# Nanobody changes at the surface of a lipocalin-like protein

The target is a lipocalin-like domain-containing protein from Prevotellaceae.

Target sequence: MKRYAWLIAIGCMLLTLAACDWESSDNGNLDGFWQMTDVDTLATGGHENVKEQALTWSFQGCILEVRQATHKGTPIYIFKFSHEGDVLKTFNPYLNNRDMEDPLVEDVKDIEPFGFSALSQQFKVLKLTGSRLILQSPTLRLTFRKY

Starting nanobody, numbered sequentially along the chain: QVQLQESGGGLVMTGGSLRLSCAVSGRTSLVSEVAWFRQAPGKEREFVSGMKWYDGTTYSADSVKDRFTISRDKTKNTVYLQMNSLKPEDTAVYYCAAATIPGLDLRLSPSYASYWGQGTQVTVSS

The predicted pose of the binder on its target:
């Protein structure tokens, strides 16, 4: 379904980013739904399988959606993002809640469960294929599989 | 987003037992780990025992692993610390803590906890 294409086109027109245009906001392999499967903690070498938590990241256009797919009533957060080379930047998260007029996220604790440690976050893209995505923040390595 | 409330502390004789409870409420599906810490007067807060929320894997500090058992009631979102064979050196305020960041290990640092309870006093007398 291409409903995301309209949101991306509108978002891209509102953003004056050099690399982001309306139809070319097709992000290649990045577009679509990704389930987080594993988290590695860089400082300690710790590892955790997180499949049961059902944490998903979805990319389309300039919009990243993060949610917990199997638990009703859990929050959905929307980020702006840019992807240039091996760098993914995420920023300006808001809570997708129409009754509250989609308030901006002000507390990083709200988005930490989805793999963030800052409201504006830079990740190194270690791997991006049609089926695998590996992102590295300053503290974590996040491994995803494509849905 | 997550609230923690400890209960079950009190005064007990050496060799006795206590069971601490930590009621976990709010957005509990986003919790990654729950752990017990304790702090004796004049000492730093130290890890006691922890449990990964989703797979139930448990960890205990070497000083208590033969005497303390962490467990969970999933239907009540309550985490328990069963403390047996209590000693005077177990006297402390016991805190429940929750991590929500996946992959962080609470036994390595209390700073990895996103949420804390207010604590419950355990006093072991001779």
């Amino acid at each position: 379904m291409k409903r995301y294409a309209w949101l991306i086109a509108i978002g891209c027109m509102l953003l004056t980013l050099a690399a982001c245009d309306w139809e070319s906001s097709d992000n290649g392999n990045l577009d679509g739904f990704w389930q987080m499967t594993d988290v590695d903690t860089l400082a300690t070498g710790g590892h955790e399988n997180v499949k049961e938590q059902a944490l998903t990241w979805s990319f389309q256009g300039c919009i990243l959606e993060v949610r917990q797919a199997t638990h009703k009533g859990t929050p959905i957060y929307i980020f702006k993002f840019s992807h240039e080379g091996d760098v993914l930047k995420t920023f300006n998260p808001y809570l997708n809640n129409r009754d509250m007029e989609d308030p901006l996220v002000e507390d990083v604790k709200d988005i930490e469960p989805f793999g963030f440690s800052a409201l504006s976050q830079q990740f190194k893209v270690l791997k991006l294929t049609g089926s695998r995505l590996i992102l590295q923040s300053p503290t974590l390595r996040l491994t995803f599989r494509k849905y | 987003q997550v609230q923690l409330q400890e209960s079950g502390g009190g005064l007990v004789m050496t060799g006795g037992s206590l069971r601490l409870s930590c009621a976990v409420s709010g957005r509990t599906s986003l919790v990654s780990e729950v752990a017990w810490f304790r702090q004796a007067p004049g000492k730093e807060r130290e890890f006691v025992s922890g449990m990964k929320w989703y797979d139930g894997t448990t960890y205990s500090a070497d000083s208590v692993k033969d005497r303390f058992t962490i467990s969970r009631d999933k239907t009540k979102n309550t985490v328990y610390l069963q403390m047996n064979s209590l000693k005077p050196e177990d006297t402390a305020v016991y805190y429940c803590a929750a991590a929500t960041i996946p992959g962080l290990d609470l036994r390595l640092s209390p700073s990895y906890a996103s949420y804390w309870g207010q604590g419950t006093q355990v006093t072991v007398s001779s």

All structures are computer models, and their binding effects are predicted rather than measured.

## S32->Y

Think of S32->Y as a predicted upgrade to binding over the starting design. In CDR1, the small serine only grazes target E48 and Q53. Tyrosine rests against target Q53 and P113 and hydrogen-bonds to the P113 backbone, while binder L30 gains contact with target F114. A long ring with a polar tip seems to fill space that serine leaves empty, outweighing lost polar links from binder Q1, K52 and S114. This mutant becomes the baseline, the best design so far.

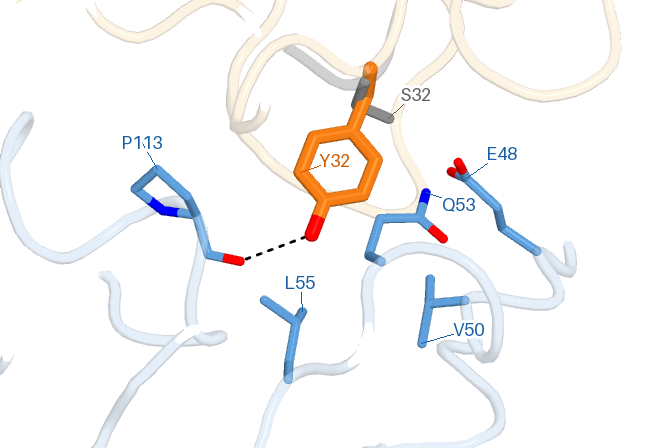
S32->Y near target Q53, L55 and P113, with the old side chain in gray, the new one in orange and target residues in blue. Each close-up shows one of several predicted models, with close polar atoms joined by dashes; the discussion ignores those that don't recur across predictions.

## I101->T/L104->I/Y112->H/S114->G

The binder carrying I101->T/L104->I/Y112->H/S114->G is predicted to fall far short of the baseline. In the baseline's CDR3, I101 lies against target E112 and S114 makes a backbone hydrogen bond with target K109, while L104 and Y112 are peripheral. The mutant cannot be placed reliably on the target, so its contacts are unknown and no single change can be blamed.

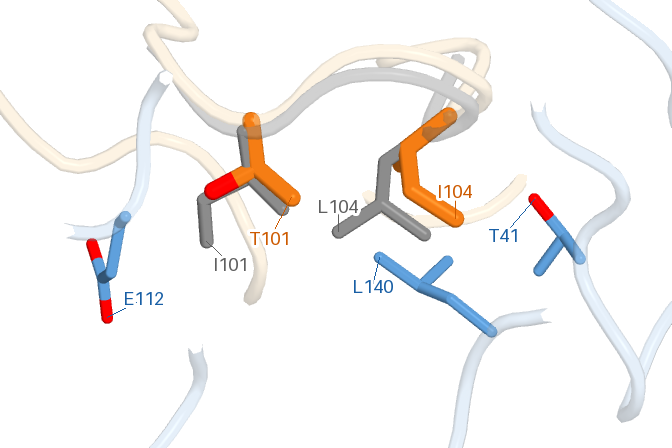
I101->T and L104->I laid onto the earlier design's pose, near target T41, E112 and L140.

## S29->L/Y54->M

Under S29->L/Y54->M, predicted affinity goes down sharply. Both S29 in CDR1 and Y54 in CDR2 hydrogen-bond to target Q68, and neither replacement has a hydroxyl group. No dependable binding arrangement emerges. Stripping Q68 of its polar partners is a plausible cause, although this mutant cannot separate the two changes.

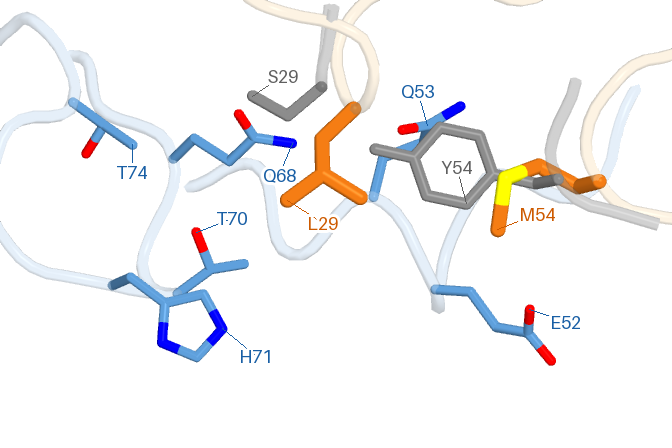
S29->L and Y54->M near target E52, Q53, Q68 and H71.

## W53->L/D55->S

With W53->L/D55->S, the binder is expected to bind more tightly. Neither original CDR2 residue holds a lasting contact with the target. Afterwards L53 still has none, S55 brushes target E52, and binder K52 recovers its salt bridge with target E48. Removing a negative charge near these glutamates may ease repulsion, but the leucine could also contribute. Both changes enter the baseline.

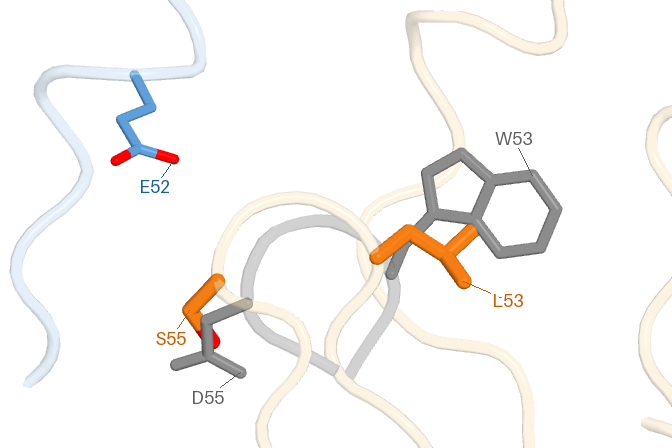
D55->S and W53->L beside target E52.

## E33->Q

In this model, E33->Q appears to leave the binder no better or worse at binding the target. Neither side chain at this CDR1 position engages the target consistently, so the charge seems to matter little. Binder K52 settles closer against target E48 without evident benefit, and the baseline keeps E33.

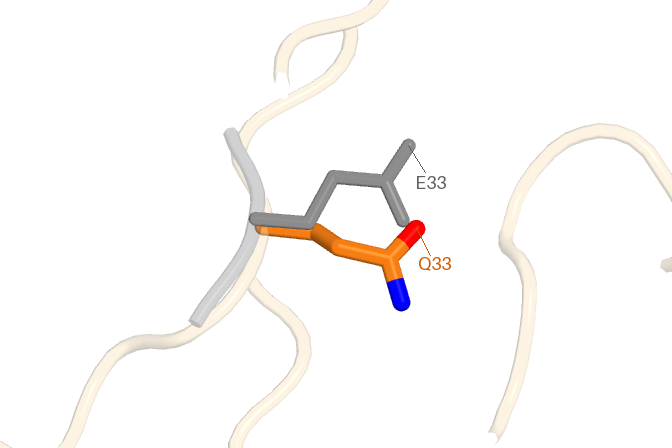
E33->Q, with no target residue close enough to be drawn.

## Y32->T/Y115->N

When Y32->T/Y115->N is tried, modelled binding drops steeply. Threonine only skims target Q53, giving up the tyrosine's contact and hydrogen bond with target P113, and binder L30 loses target F114. In CDR3, N115 drops a faint contact with target K109. Binder T100 now meets P113, evidently without compensating. Given the earlier gain from Y32, its removal is the likelier cause.

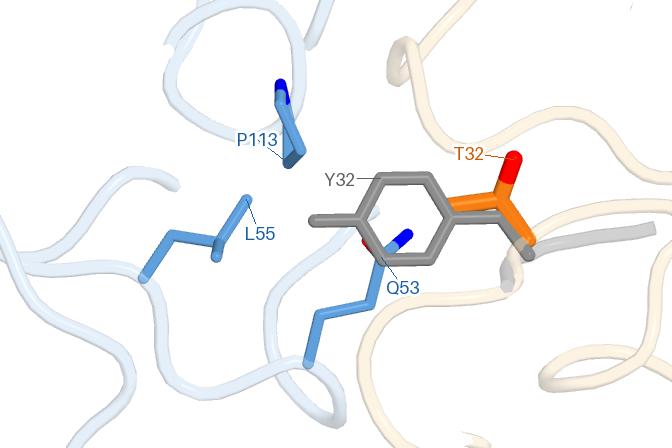
Y32->T near target Q53, L55 and P113.

## S29->Y

S29->Y amounts to a large predicted downgrade to binding. Serine hydrogen-bonds to target Q68 through both backbone and side chain and sits against target H71. With tyrosine, the model finds no trustworthy placement for the binder. Since tyrosine also has a hydroxyl, the site probably needs that group on a short side chain, with little room for a ring.

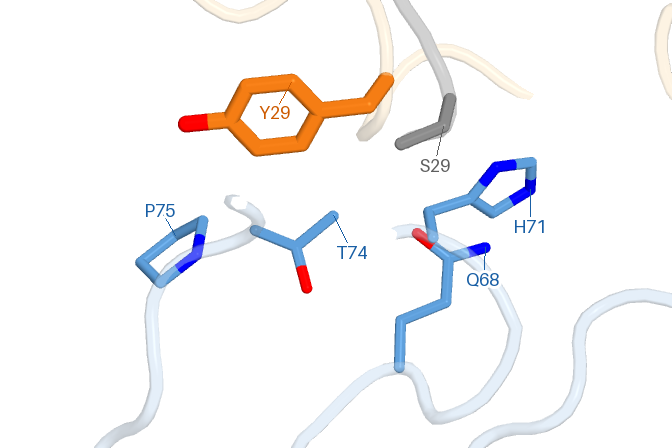
S29->Y near target Q68, H71, T74 and P75.

## Y54->G

The mutant carrying Y54->G underperforms the baseline by a wide margin in predicted binding. Tyrosine covers target E52, Q53 and H71 and hydrogen-bonds to Q68, whereas glycine merely brushes target N49 and E52. The interface also rearranges: binder Y32 gains target E48 and V50, while binder Q1, L30 and L104 lose contacts with target D110, P75 and T41, respectively. Y54 thus appears to help position the whole binder.

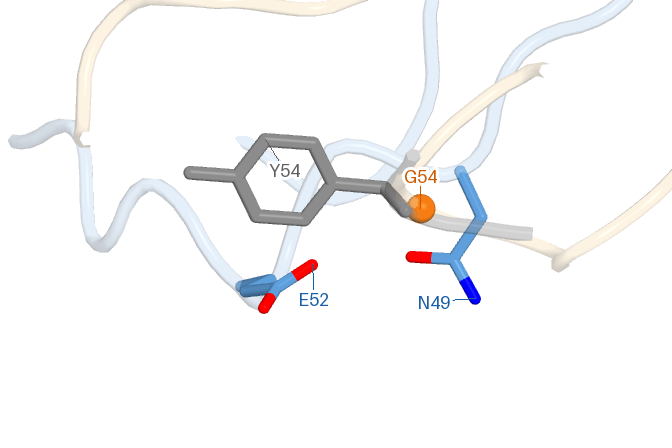
Y54->G near target N49 and E52, with the old binder laid onto the new pose.

## Y32->H/Y54->N/I101->D/Y115->L

Under Y32->H/Y54->N/I101->D/Y115->L, computed affinity falls heavily, and the complex is too uncertain to interpret. The tyrosines that reach target P113 and Q68 both become shorter residues, and aspartate puts a negative charge where I101 meets target E112. Any of these could be harmful, and the replacement of the marginal Y115 cannot be judged separately.

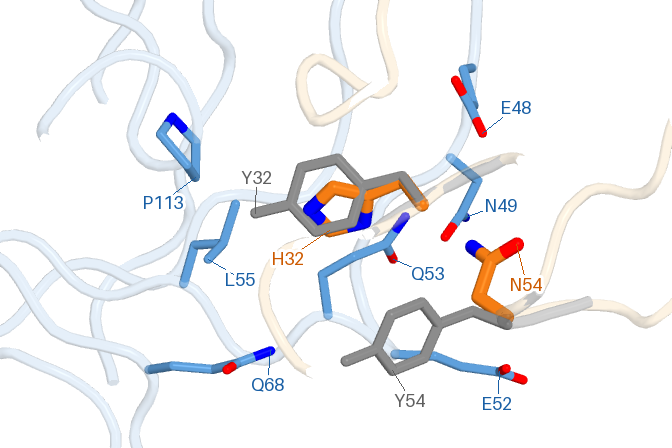
Y54->N and Y32->H laid onto the earlier design's pose, near target E52, Q53, Q68 and P113.

## R27->G/S29->V/Y32->F/Y115->F

With R27->G/S29->V/Y32->F/Y115->F, the binder is expected to bind far less tightly, and its position is unresolved. The changes remove CDR1 side-chain groups that hydrogen-bond to the target: R27 to Y77, S29 to Q68 and Y32 to the P113 backbone. Keeping rings at binder positions 32 and 115 is not enough in this combination, though the role of each lost group remains open.

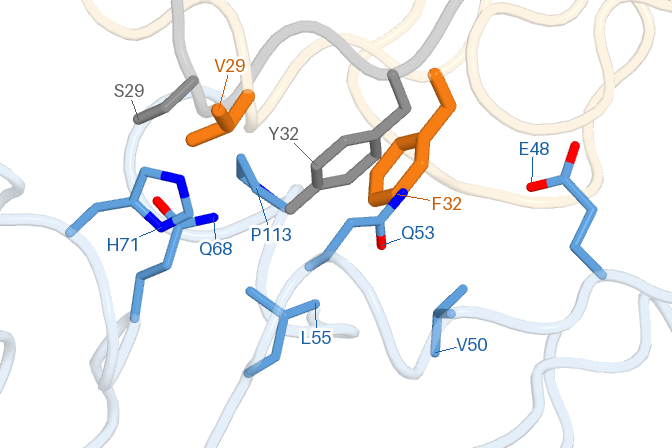
Y32->F and S29->V near target Q53, Q68, H71 and P113.

## P102->Y

In this model, P102->Y appears to leave the binder much worse at binding. The CDR3 proline nestles against a nonpolar patch formed by target V39, L55 and P113. Tyrosine keeps V39 and P113, trades L55 for V50 and adds a hydrogen bond to the P113 backbone, while binder L108 loses target T44. These contacts hardly explain so large a decline. Proline's compact, rigid ring may be needed to shape the loop.

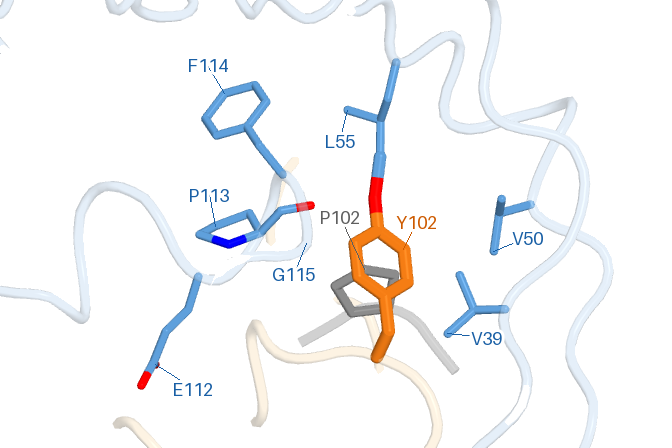
P102->Y near target V39, V50, L55 and P113.

## P102->G/S114->V

Trying P102->G/S114->V lowers predicted binding greatly and yields no credible complex. Glycine removes the ring that meets the target's nonpolar patch and makes CDR3 more flexible. Valine can in principle keep the backbone hydrogen bond from S114 to target K109, so the proline is the stronger suspect, although it is not isolated here.

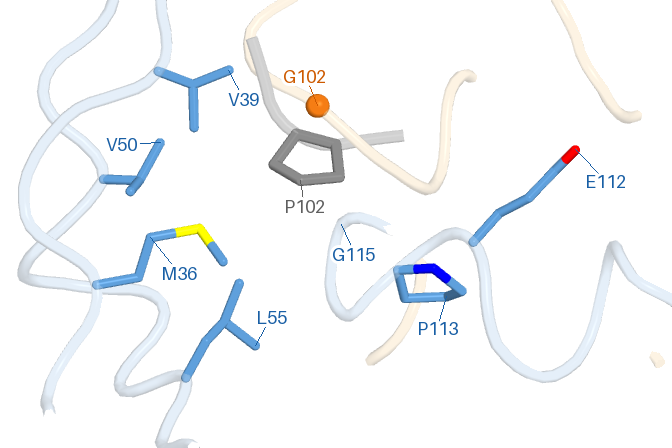
P102->G laid onto the earlier design's pose, near target M36, V39, L55 and P113.

## K52->R/G103->F

Think of K52->R/G103->F as a severe predicted downgrade to binding. In the baseline, binder K52 forms a salt bridge with target E48, and the G103 backbone hydrogen-bonds to target T41 and E48. The mutant's binding mode is undetermined. Arginine preserves the charge, whereas phenylalanine adds bulk where the backbone approaches closely, so crowding at position 103 is a reasonable but unproven explanation.

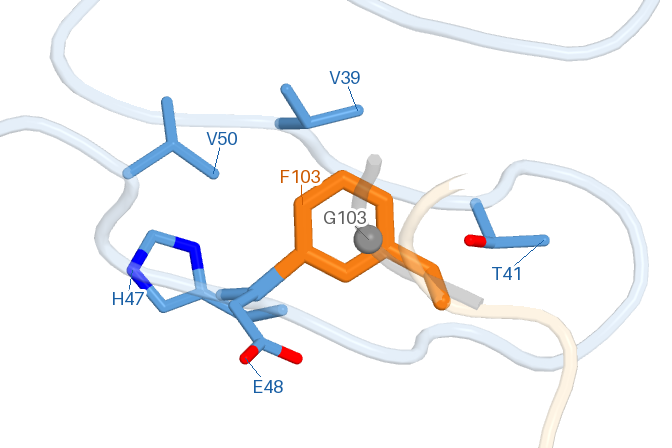
G103->F near target V39, T41, E48 and V50.

## R27->P/E33->Q/A99->S/Y112->T

The binder carrying R27->P/E33->Q/A99->S/Y112->T is predicted to outperform the baseline. In CDR1, proline gives up arginine's hydrogen bond to target Y77 and only grazes target P75. Q33, S99 and T112 make no lasting contact, with T112 shedding faint ones to target T41 and T44.

The gains lie elsewhere: binder Q1 hydrogen-bonds to target D107, binder K52 lies against target E48, and binder P102 reaches target M36, although binder G103 loses its bond to E48. An indirect effect on loop shape is plausible, but no one change can be credited. All four enter the baseline.

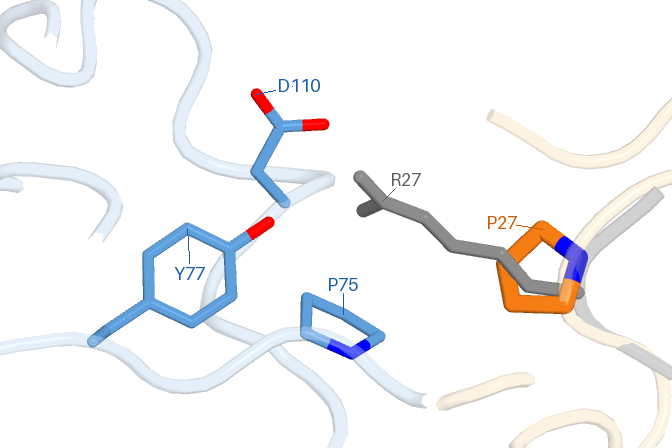
R27->P near target P75, Y77 and D110.

## I101->G/L104->T

Under I101->G/L104->T, predicted affinity holds steady. Glycine retains only a trace of isoleucine's contact with target E112, and position 104 remains peripheral. Binder T100 gains a hydrogen bond to E112 and binder G103 regains one to target E48, while binder K52 loses E48 and binder P102 loses target M36. These shifts seem to cancel, suggesting that neither replaced side chain is essential. The baseline is unchanged.

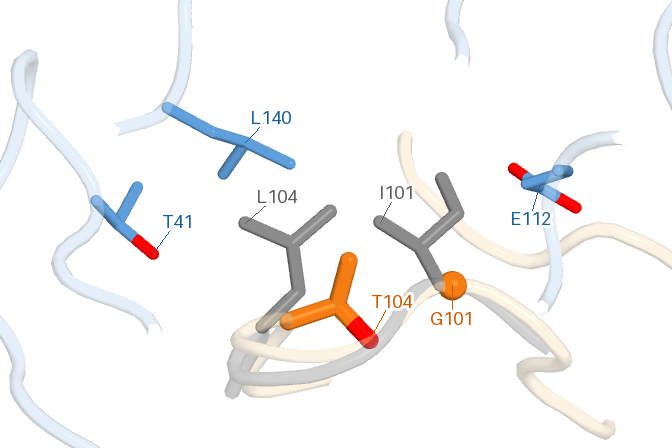
I101->G and L104->T near target T41, E112 and L140.

## P102->F

With P102->F, the binder is expected to bind less tightly. Phenylalanine keeps proline's contacts with target M36, V39, P113 and G115 and adds V50, L55 and L140. However, binder K52 loses its salt bridge with target E48, and the binder's G103 backbone switches from target T41 to E48. As with tyrosine, a larger ring seems to disturb its surroundings, so broader nonpolar contact brings no predicted advantage.

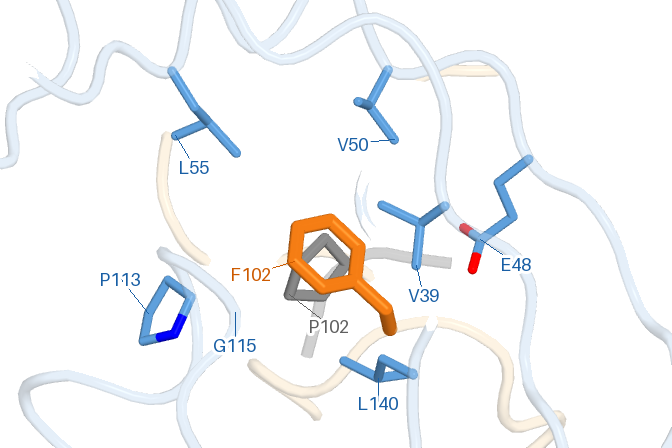
P102->F near target V39, V50, L55, P113 and L140.

## Y32->S/Y54->R

In this model, Y32->S/Y54->R appears to leave the binder far worse at binding. Serine abandons target L55 and P113 and only skims Q53. Arginine stays against target E52, hydrogen-bonds to the N49 backbone and forms a salt bridge with E48, but loses Q53 and Q68. Binder K52 meanwhile loses E48, so the new salt bridge merely replaces an old one. The decline fits the earlier evidence for both tyrosines.

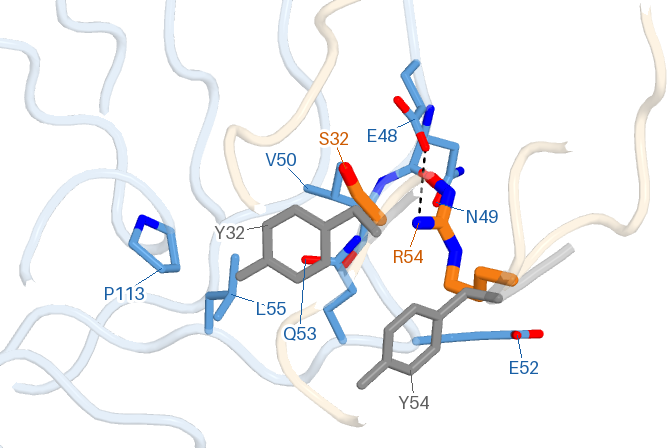
Y54->R and Y32->S near target E48, N49, E52, Q53 and P113.

## L30->I

When L30->I is tried, modelled binding drops. Leucine in CDR1 spans target Q68, P75, P113 and F114, while isoleucine retains only P113. Binder Q1 also loses its bond to target D107, and binder P102 gains target L55. The two side chains are equally large and similarly nonpolar, so branching closer to the backbone probably spoils the fit. The baseline keeps leucine.

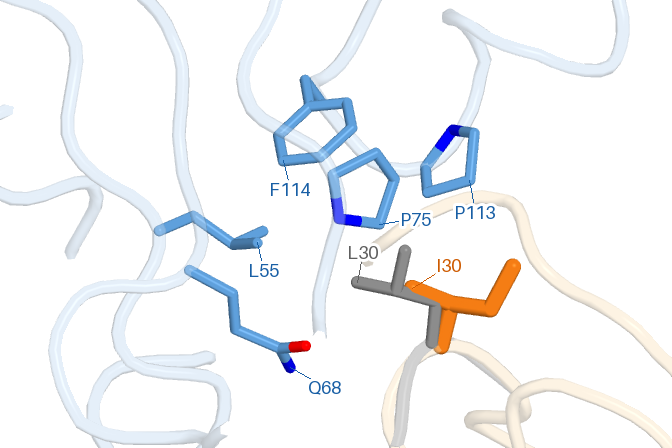
L30->I near target Q68, P75, P113 and F114.

## The final design and the target's preferences

The best design overall combines S32->Y, W53->L/D55->S and R27->P/E33->Q/A99->S/Y112->T. Its interface is modelled with confidence, and it is predicted to bind far better than the starting nanobody.

Final sequence: QVQLQESGGGLVMTGGSLRLSCAVSGPTSLVYQVAWFRQAPGKEREFVSGMKLYSGTTYSADSVKDRFTISRDKTKNTVYLQMNSLKPEDTAVYYCAASTIPGLDLRLSPSTASYWGQGTQVTVSS

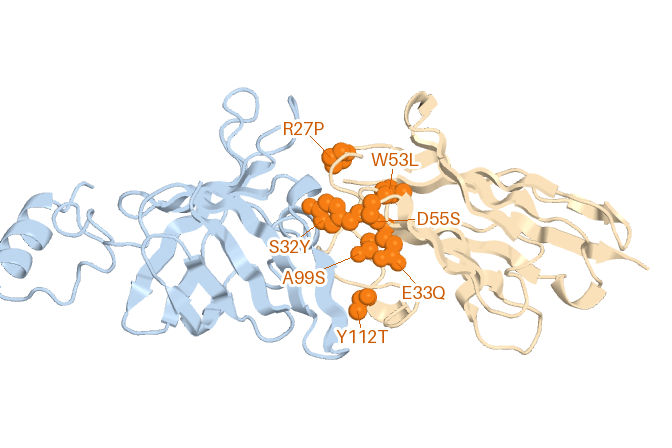
The final complex, with the target in pale blue, the binder in pale orange and side chains that differ from the start as orange spheres.

The predictions favor a binder that surrounds target P113 with well-fitted side chains: leucine at position 30, a tyrosine at 32 that can hydrogen-bond to the target backbone, and a compact proline at 102 against target M36 and V39. They also favor polar partners for target Q68, supplied by a small serine at binder position 29 and a tyrosine at 54 that also covers target E52 and Q53.

With less direct support, they favor keeping binder K52 opposite target E48, G103 close to target T41, and S114 beside target K109 and E112. Binder positions 27, 33, 53, 55, 99, 101, 104 and 112 tolerate at least some substitution, and improvements can arise there with little direct contact.

The predictions argue against bulk at binder position 29, aromatic rings at 102, isoleucine at 30 and removal of either tyrosine at 32 or 54. Added contacts appear useful only when the rest of the interface can accommodate them.